# Minibinder design against a Corynebacterium RapZ C-terminal domain-containing protein

The target is a RapZ C-terminal domain-containing protein from Corynebacterium.

Target sequence: MITIISIGKKYDQPQPCDIHLDATEWPTPPPGHRKADGRHPAIQTSVLTRNPIIFEHLLLTAQFAQRLAQEQDQVTVVIECSEGIHRSVAGAEALLAYVTELGEEATVFHRDLGRRSA

Starting minibinder sequence: MLLEIVRRLRRVGRRFVREVQGGDEDAREGVREMTEVMERRYGVKLTDEDIERAKAAARKYRDEPPEVRFALALIHFVAVLLAAINRARRRRRQ

Folding the sequences together gives this model.
Amino acid sequence: MITIISIGKKYDQPQPCDIHLDATEWPTPPPGHRKADGRHPAIQTSVLTRNPIIFEHLLLTAQFAQRLAQEQDQVTVVIECSEGIHRSVAGAEALLAYVTELGEEATVFHRDLGRRSA
Amino acid sequence: MLLEIVRRLRRVGRRFVREVQGGDEDAREGVREMTEVMERRYGVKLTDEDIERAKAAARKYRDEPPEVRFALALIHFVAVLLAAINRARRRRRQ
Repeated sequence: MITIISIGKKYDQPQPCDIHLDATEWPTPPPGHRKADGRHPAIQTSVLTRNPIIFEHLLLTAQFAQRLAQEQDQVTVVIECSEGIHRSVAGAEALLAYVTELGEEATVFHRDLGRRSA
Repeated sequence: MLLEIVRRLRRVGRRFVREVQGGDEDAREGVREMTEVMERRYGVKLTDEDIERAKAAARKYRDEPPEVRFALALIHFVAVLLAAINRARRRRRQ
């Protein structure tokens, strides 16, 4: 089982995990979509496609998570950005899709999505 | 290694994704190119299931705005084919 958790640095510290990704420097969403969150396809496109290294990093992470899942029953991946709304959420949704495509059982939890300041 | 595979699969996927999103259910030219690259470069014979997974990835975003439609479909297409390579490599290790 692979558990993927998106978090914001603005809030509580990251929980213990096997794999940690810092998404703080990933591309920010365009102004017209800031009220959406990282589950929105337009935000996923902005975050994941402007810099192909990010997409490649997520593919490597999925393969590493799959490898760890062969050695242990639970694998926890934390993806962190500043607010935990856009970049880390988009990355976590993409990682969920990629590990699932590799055939792994996985879940995603967006820790700070409901904590957005107005 | 991985970066070169991803870059190559992105190039291959451009035609395939455009054909599928344009309504070509067979995606004949894209399937031919994709199959040739997978066999020649990676020693992988794509199954009918692999090809259908690739088509599903290309269709997933067909109804989205143009700035989303192609880019996300291409990313998911690459993930599908990379998974096929990974499954084939695991089978050879067993």

All structures and binding outcomes described here come from computational prediction, and none has been measured.

## Round 1: A79I

A79I is predicted to diminish binding sharply. In the starting design, which is the initial baseline, Ala79 sits on the binder's fourth helix and rests against target Tyr98. With isoleucine there, no reliable bound arrangement emerges. A likely reason is that the space beside the tyrosine fits a methyl group but not a larger, branched side chain. The edit is dropped.

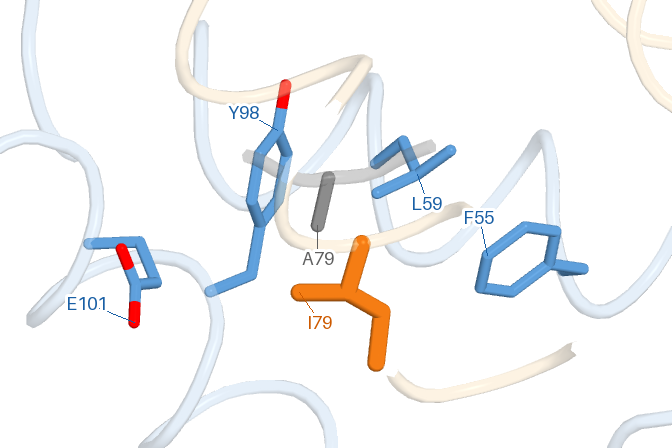
A79I with target Phe55, Leu59, Tyr98 and Glu101, showing the old side chain in gray, the new one in orange and the target's residues in blue. Only one of the repeated predictions is pictured each time, with dashes for its possible hydrogen bonds; some don't hold up in repeat predictions, and the text doesn't count them.

## Round 2: R10Y

Predicted affinity decreases with R10Y. Arg10, on the binder's first helix, only grazes target Pro52, and the tyrosine variant cannot be placed on the target with confidence. Such a faint original contact does little to explain the loss. Arg10 stays.

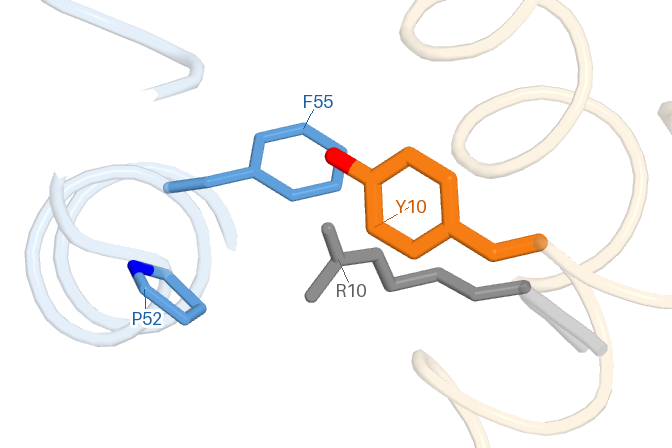
R10Y beside target Pro52 and Phe55.

## Round 3: A71G

A71G leaves predicted binding about the same. Ala71, on the fourth helix, lies against target Thr49, which glycine hardly reaches. Elsewhere, binder Leu2 picks up a contact with target Gln63. The alanine's methyl group appears dispensable, but with no clear gain the baseline is unchanged.

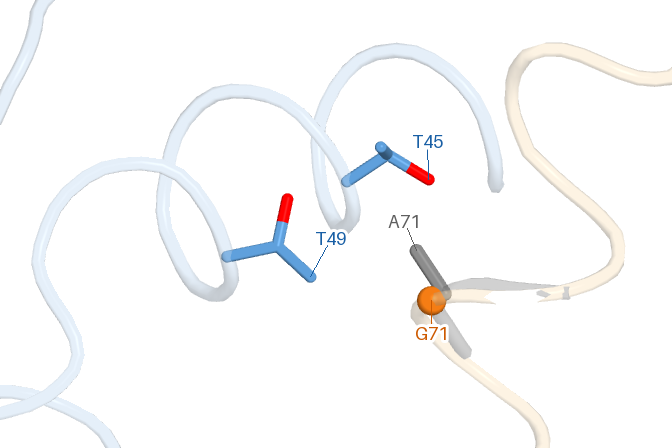
A71G near target Thr45 and Thr49.

## Round 4: V78F

V78F is computed to be strongly unfavorable. Val78, on the fourth helix, makes a hydrophobic contact with target Phe55, whereas the phenylalanine variant yields no dependable complex. Two aromatic rings can pair well, but here the added ring may be too bulky and rigid to fit. The baseline keeps valine.

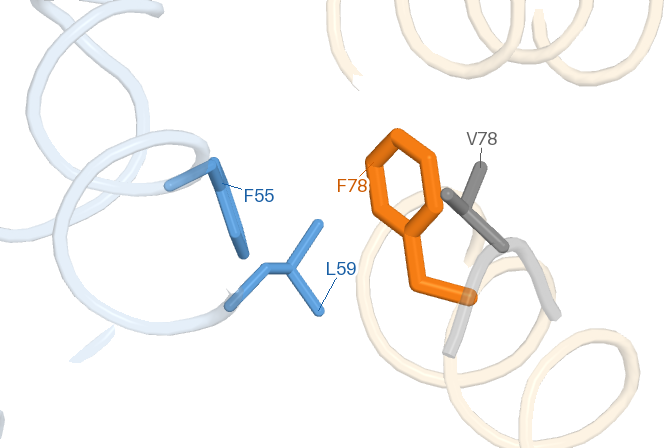
V78F with target Phe55 and Leu59.

## Round 5: V80R

The V80R variant is predicted to bind far worse. Val80, also on the fourth helix, leans on target Glu101. Arginine might seem a natural partner for a glutamate, yet the variant finds no convincing position on the target. Its long, charged side chain may not fit where the compact valine does. The edit is rejected.

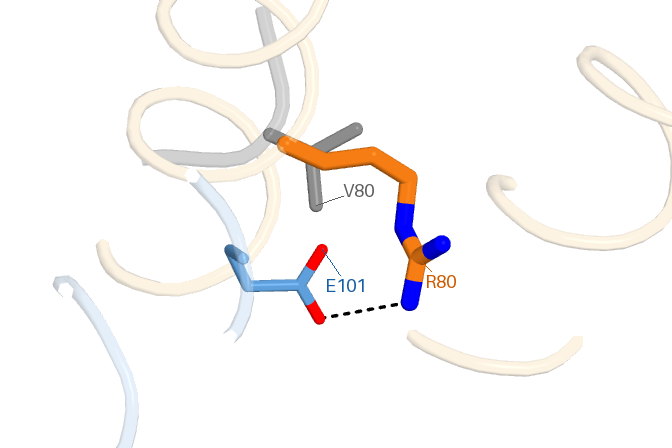
V80R next to target Glu101.

## Round 6: I75Q

Predicted affinity increases greatly with I75Q. On the fourth helix, Ile75 touches target Leu48, Thr49, Phe55 and Tyr98. Glutamine keeps the contacts with Thr49 and Phe55, gives up Tyr98 and forms a hydrogen bond to the backbone of Leu48. Binder Val68 also loses touch with target Ala42.

Although the site looks largely hydrophobic, it offers a polar backbone group that isoleucine cannot satisfy. Pairing that group with an amide plausibly outweighs the lost packing. The I75Q design becomes the baseline.

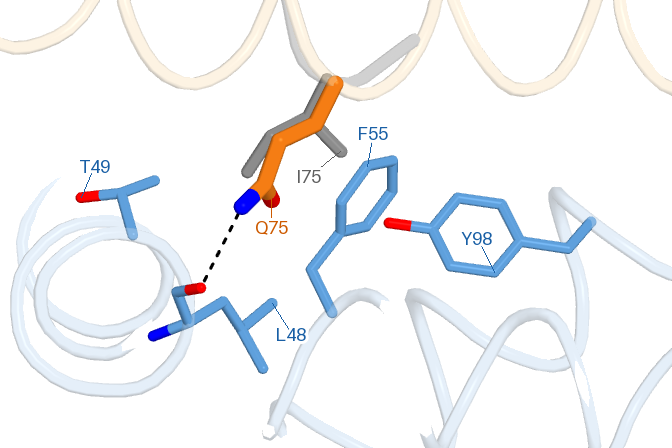
I75Q among target Leu48, Thr49, Phe55 and Tyr98.

## Round 7: V78F

On the baseline carrying Gln75, V78F is again predicted to diminish binding severely. Binder Val78 still rests on target Phe55, and the phenylalanine variant still has no trustworthy bound structure. The repeat suggests that the ring fits poorly whether residue 75, a helical turn away, is isoleucine or glutamine. The edit is not kept.

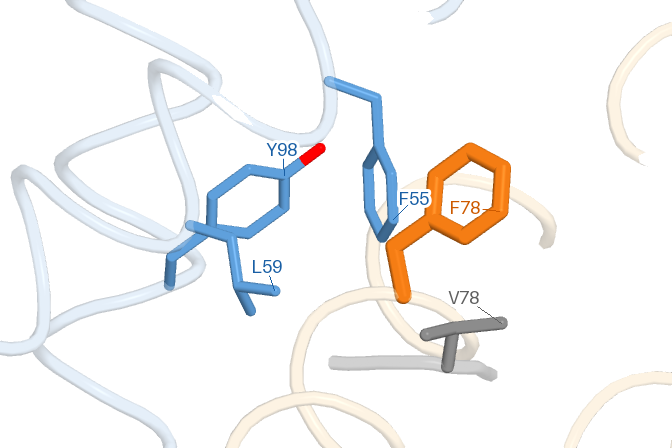
V78F alongside target Phe55, Leu59 and Tyr98.

## Round 8: A83S

A83S causes a large decrease in predicted affinity. Ala83, on the fourth helix, nestles against target Glu101 and Leu102, while serine only brushes them. Binder Ala79 gains a contact with Glu101 and binder Leu82 gains one with Leu102. However, binder Val80 leaves Glu101, and Gln75 loses its hydrogen bond to the target's Leu48 backbone.

A polar hydroxyl may suit this close-packed spot poorly, shifting the helix enough to disturb a bond two turns away. Ala83 is retained.

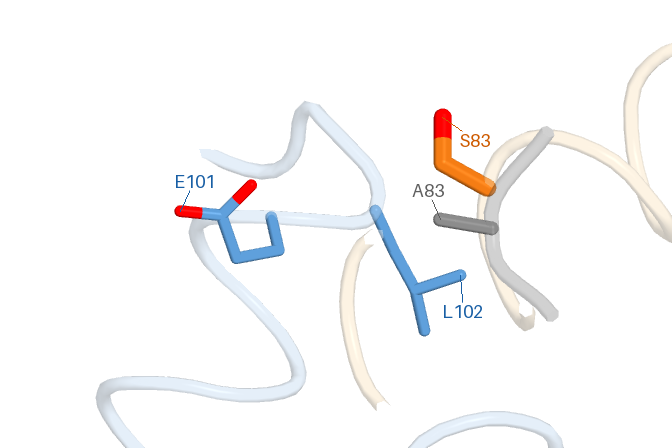
A83S with target Glu101 and Leu102.

## Round 9: A83N

A83N is computed to be highly unfavorable. Asparagine preserves the alanine's contacts with target Glu101 and Leu102 and adds a hydrogen bond to the Glu101 backbone, but binder Asn86 loses a hydrogen bond to target Gln63. Together with the serine result, this suggests that position 83 prefers a small, nonpolar side chain. A new hydrogen bond is no guarantee of a better design, and the baseline stands.

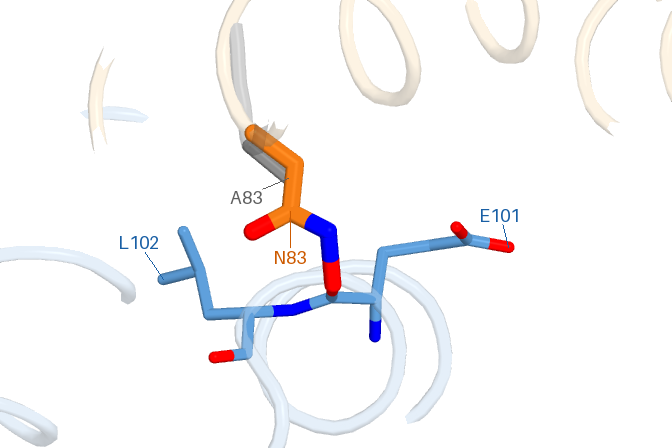
A83N against target Glu101 and Leu102.

## Round 10: Q75F

With Q75F, the design is predicted to bind worse. Binder Gln75 hydrogen-bonds to the backbone of target Leu48 and touches Thr49 and Phe55. Phenylalanine instead makes nonpolar contacts with Leu48, Phe55, Leu59 and Ala94. Binder Leu82 gains a contact with target Tyr98, while binder Asn86 loses its hydrogen bond to target Gln63. The added hydrophobic packing apparently fails to make up for the lost polar interactions, so Gln75 stays.

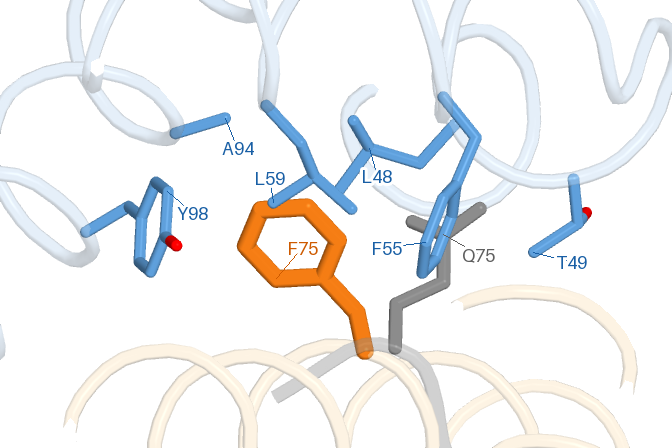
Q75F surrounded by target Leu48, Thr49, Phe55, Leu59, Ala94 and Tyr98.

## Round 11: R90K

Predicted affinity decreases steeply with R90K. Arg90, toward the end of the fourth helix, has only glancing contact with target Gln66, Gln70 and the loop residue Glu104. Lysine preserves the positive charge, yet the variant has no well-defined placement on the target. Charge alone seems insufficient, though these light contacts do not explain so large an effect. The edit is discarded.

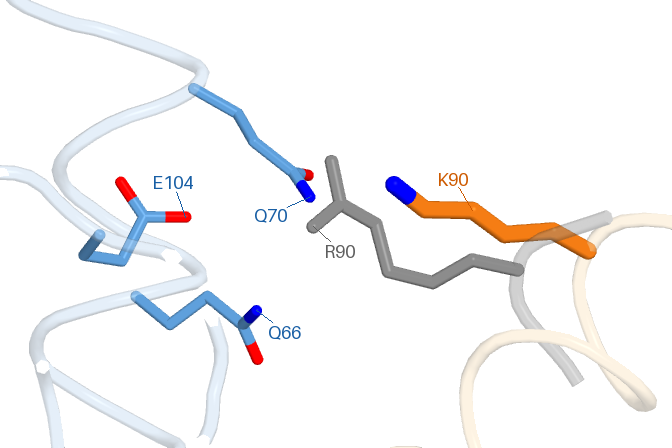
R90K near target Gln66, Gln70 and Glu104.

## Round 12: A79Q

The A79Q variant is predicted to bind much worse. Binder Ala79 sits against target Tyr98, and replacing it with glutamine leaves no reliable complex. Glutamine is polar and more flexible than the isoleucine tried earlier, but both are larger than alanine, which points to size as the shared problem. The baseline keeps Ala79.

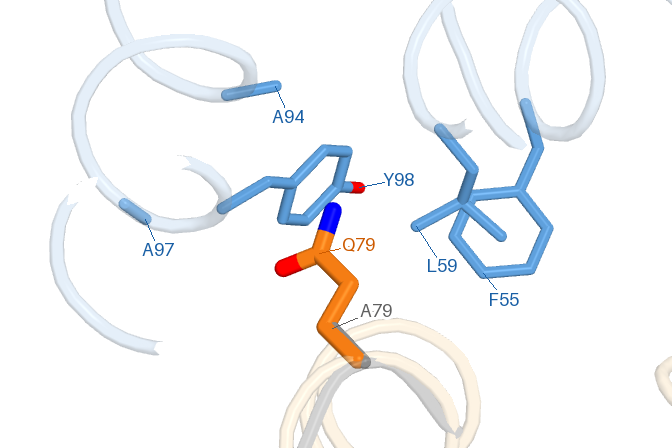
A79Q laid onto the earlier design's pose, with target Phe55, Leu59, Ala94, Ala97 and Tyr98.

## Round 13: A79Y

A79Y is computed to be very unfavorable. The contact between binder Ala79 and target Tyr98 does not turn into an aromatic pairing, as the variant cannot be confidently positioned at all. Aliphatic, polar and aromatic replacements now give the same result, so the helix probably lies too close to the target here to admit a large side chain. The edit is set aside.

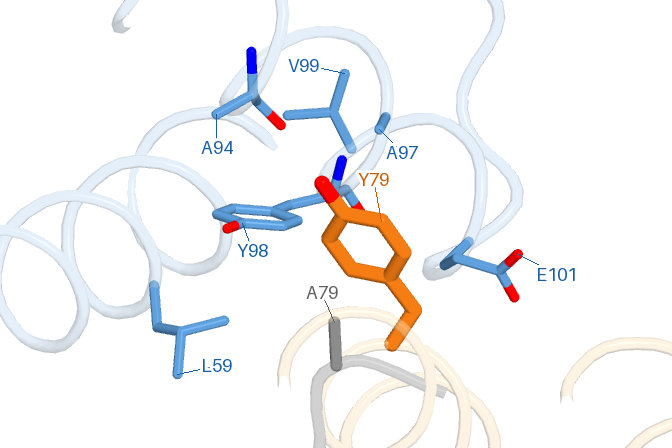
A79Y laid onto the earlier design's pose, with target Leu59, Ala94, Ala97, Tyr98, Val99 and Glu101.

## Round 14: A71G

Made on the Gln75 baseline, A71G is predicted to boost binding. As in round 3, binder Ala71 contacts target Thr49 and glycine scarcely does, so the contacts do not explain the gain. One possibility is that removing the methyl group helps the helix settle only when Gln75, a turn away, is bonded to the target's backbone. The baseline becomes A71G+I75Q.

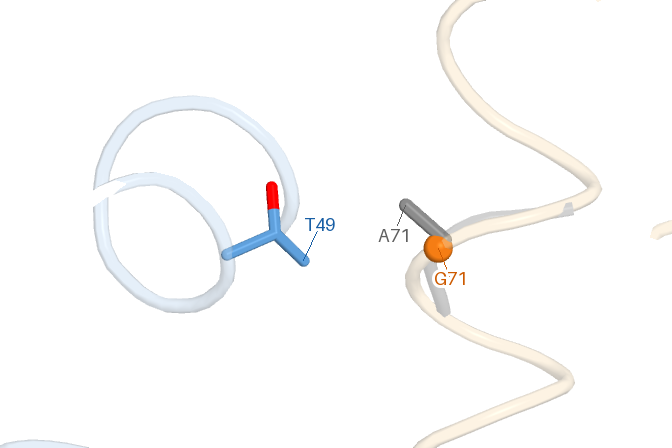
A71G beside target Thr49.

## Round 15: R10Y

On this baseline, R10Y makes no appreciable difference to predicted affinity. Binder Arg10 skims target Pro52, whereas tyrosine lies against target Phe55. In exchange, binder Leu2 loses contact with target Gln63, binder Val68 loses contact with target Thr45, and binder His76 no longer hydrogen-bonds to target Glu101.

The gain and the losses may offset each other. Tyrosine is tolerated better than in round 2, perhaps because the rest of the interface is now more secure, but it is not adopted.

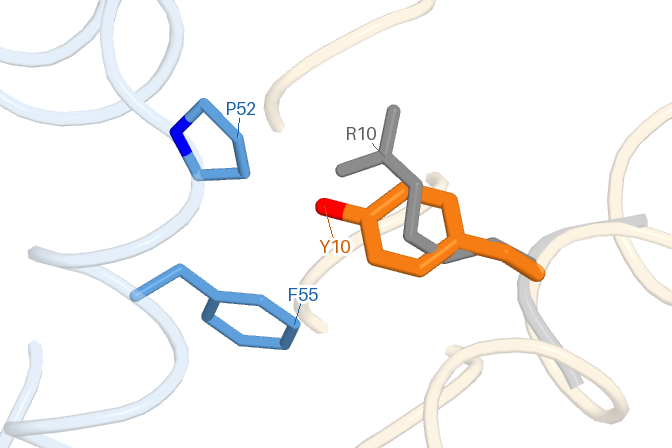
R10Y with target Pro52 and Phe55.

## Round 16: Q75M

Q75M is predicted to diminish binding greatly. In the current baseline, Gln75 bonds to the backbone of target Leu48 and touches Phe55. Methionine contacts Leu48, Thr49 and Phe55 without that hydrogen bond, and binder Leu2 loses its contact with target Gln63. Methionine resembles glutamine in length and flexibility, so the comparison strengthens the inference that the amide is what matters. Glutamine remains.

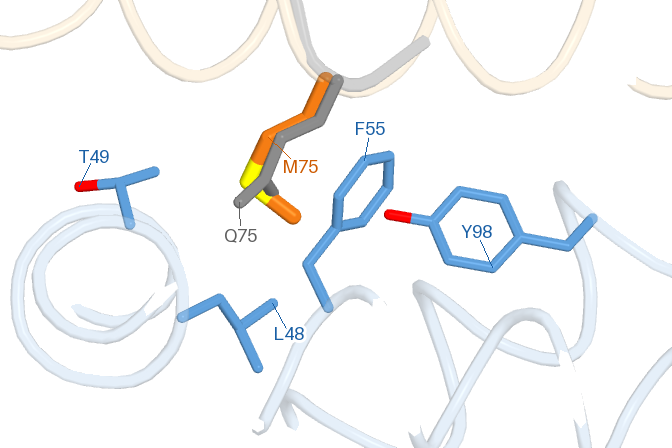
Q75M among target Leu48, Thr49, Phe55 and Tyr98.

## Round 17: V78L

Predicted affinity increases with V78L. Like valine, leucine at binder position 78 rests on target Phe55. Farther along the interface, binder Val68 regains its contact with target Ala42 and forms a hydrogen bond through its backbone to target Thr45.

Leucine is slightly longer than valine and generally better suited to a helix, without the rigid ring of phenylalanine. It may therefore fit against Phe55 in a way that seats the whole helix better. V78L joins the baseline.

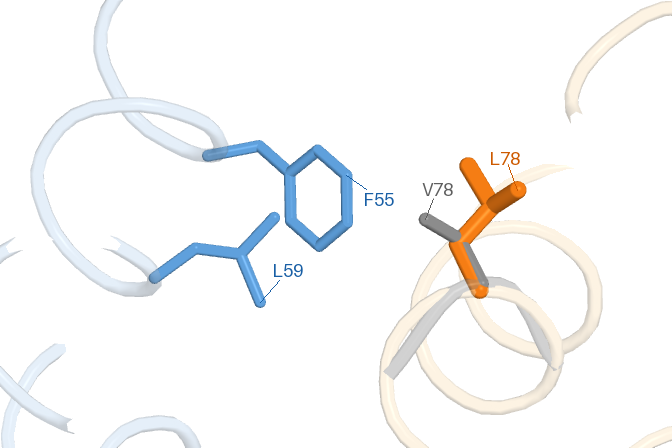
V78L with target Phe55 and Leu59.

## The resulting design: A71G+I75Q+V78L

The best design overall carries A71G+I75Q+V78L, all on the fourth helix. It is predicted to bind far better than the starting design, and its interface is modelled with confidence.

Final sequence: MLLEIVRRLRRVGRRFVREVQGGDEDAREGVREMTEVMERRYGVKLTDEDIERAKAAARKYRDEPPEVRFGLALQHFLAVLLAAINRARRRRRQ

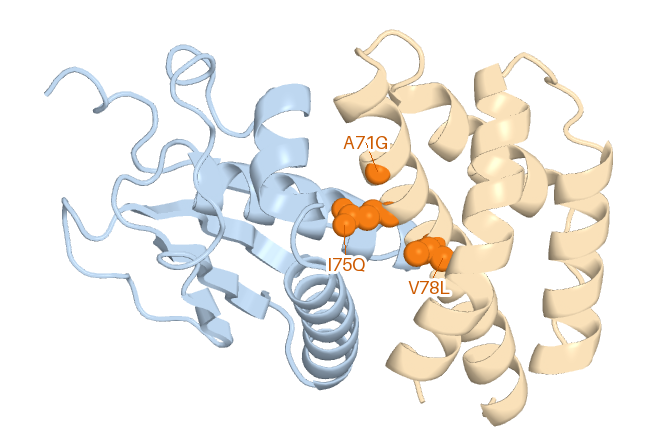
The whole final complex, with the target in pale blue, the binder in pale orange and the side chains that differ from the start as orange spheres.

## What the target wants from a binder

The predictions favor a binder whose fourth helix carries most of the interface, lying across the target's helices. At one end, binder Val68 and Leu72 cover the patch around target Pro41 and Thr45. Farther along, binder Leu82 meets target Leu59, Asn86 meets Leu102, and His76 and Arg87 hydrogen-bond to Glu101, the latter to its backbone. Support comes from binder Leu2 on target Leu59, Leu60 and Gln63, Leu3 on Glu56, Tyr61 and Glu64 on Pro41, and a salt bridge from Arg53 to Glu101. These binder positions are not varied, so their preferences are untested.

Among the edited positions, the predictions favor glutamine at 75, where it can hydrogen-bond to the target's Leu48 backbone, over isoleucine, phenylalanine or methionine. Position 78 does best with a medium aliphatic side chain against target Phe55, with leucine ahead of valine. Alanine is preferred at 79, facing target Tyr98, and at 83, facing Glu101 and Leu102. Glycine at 71 is favorable once Gln75 is present.

The predictions argue against bulky side chains at binder position 79, phenylalanine at 78, arginine in place of Val80, serine or asparagine at 83, and lysine in place of Arg90. Tyrosine at 10 is neutral at best. Overall, they favor a closely seated helix with small residues at its tight spots and a well-placed hydrogen bond to the target's backbone.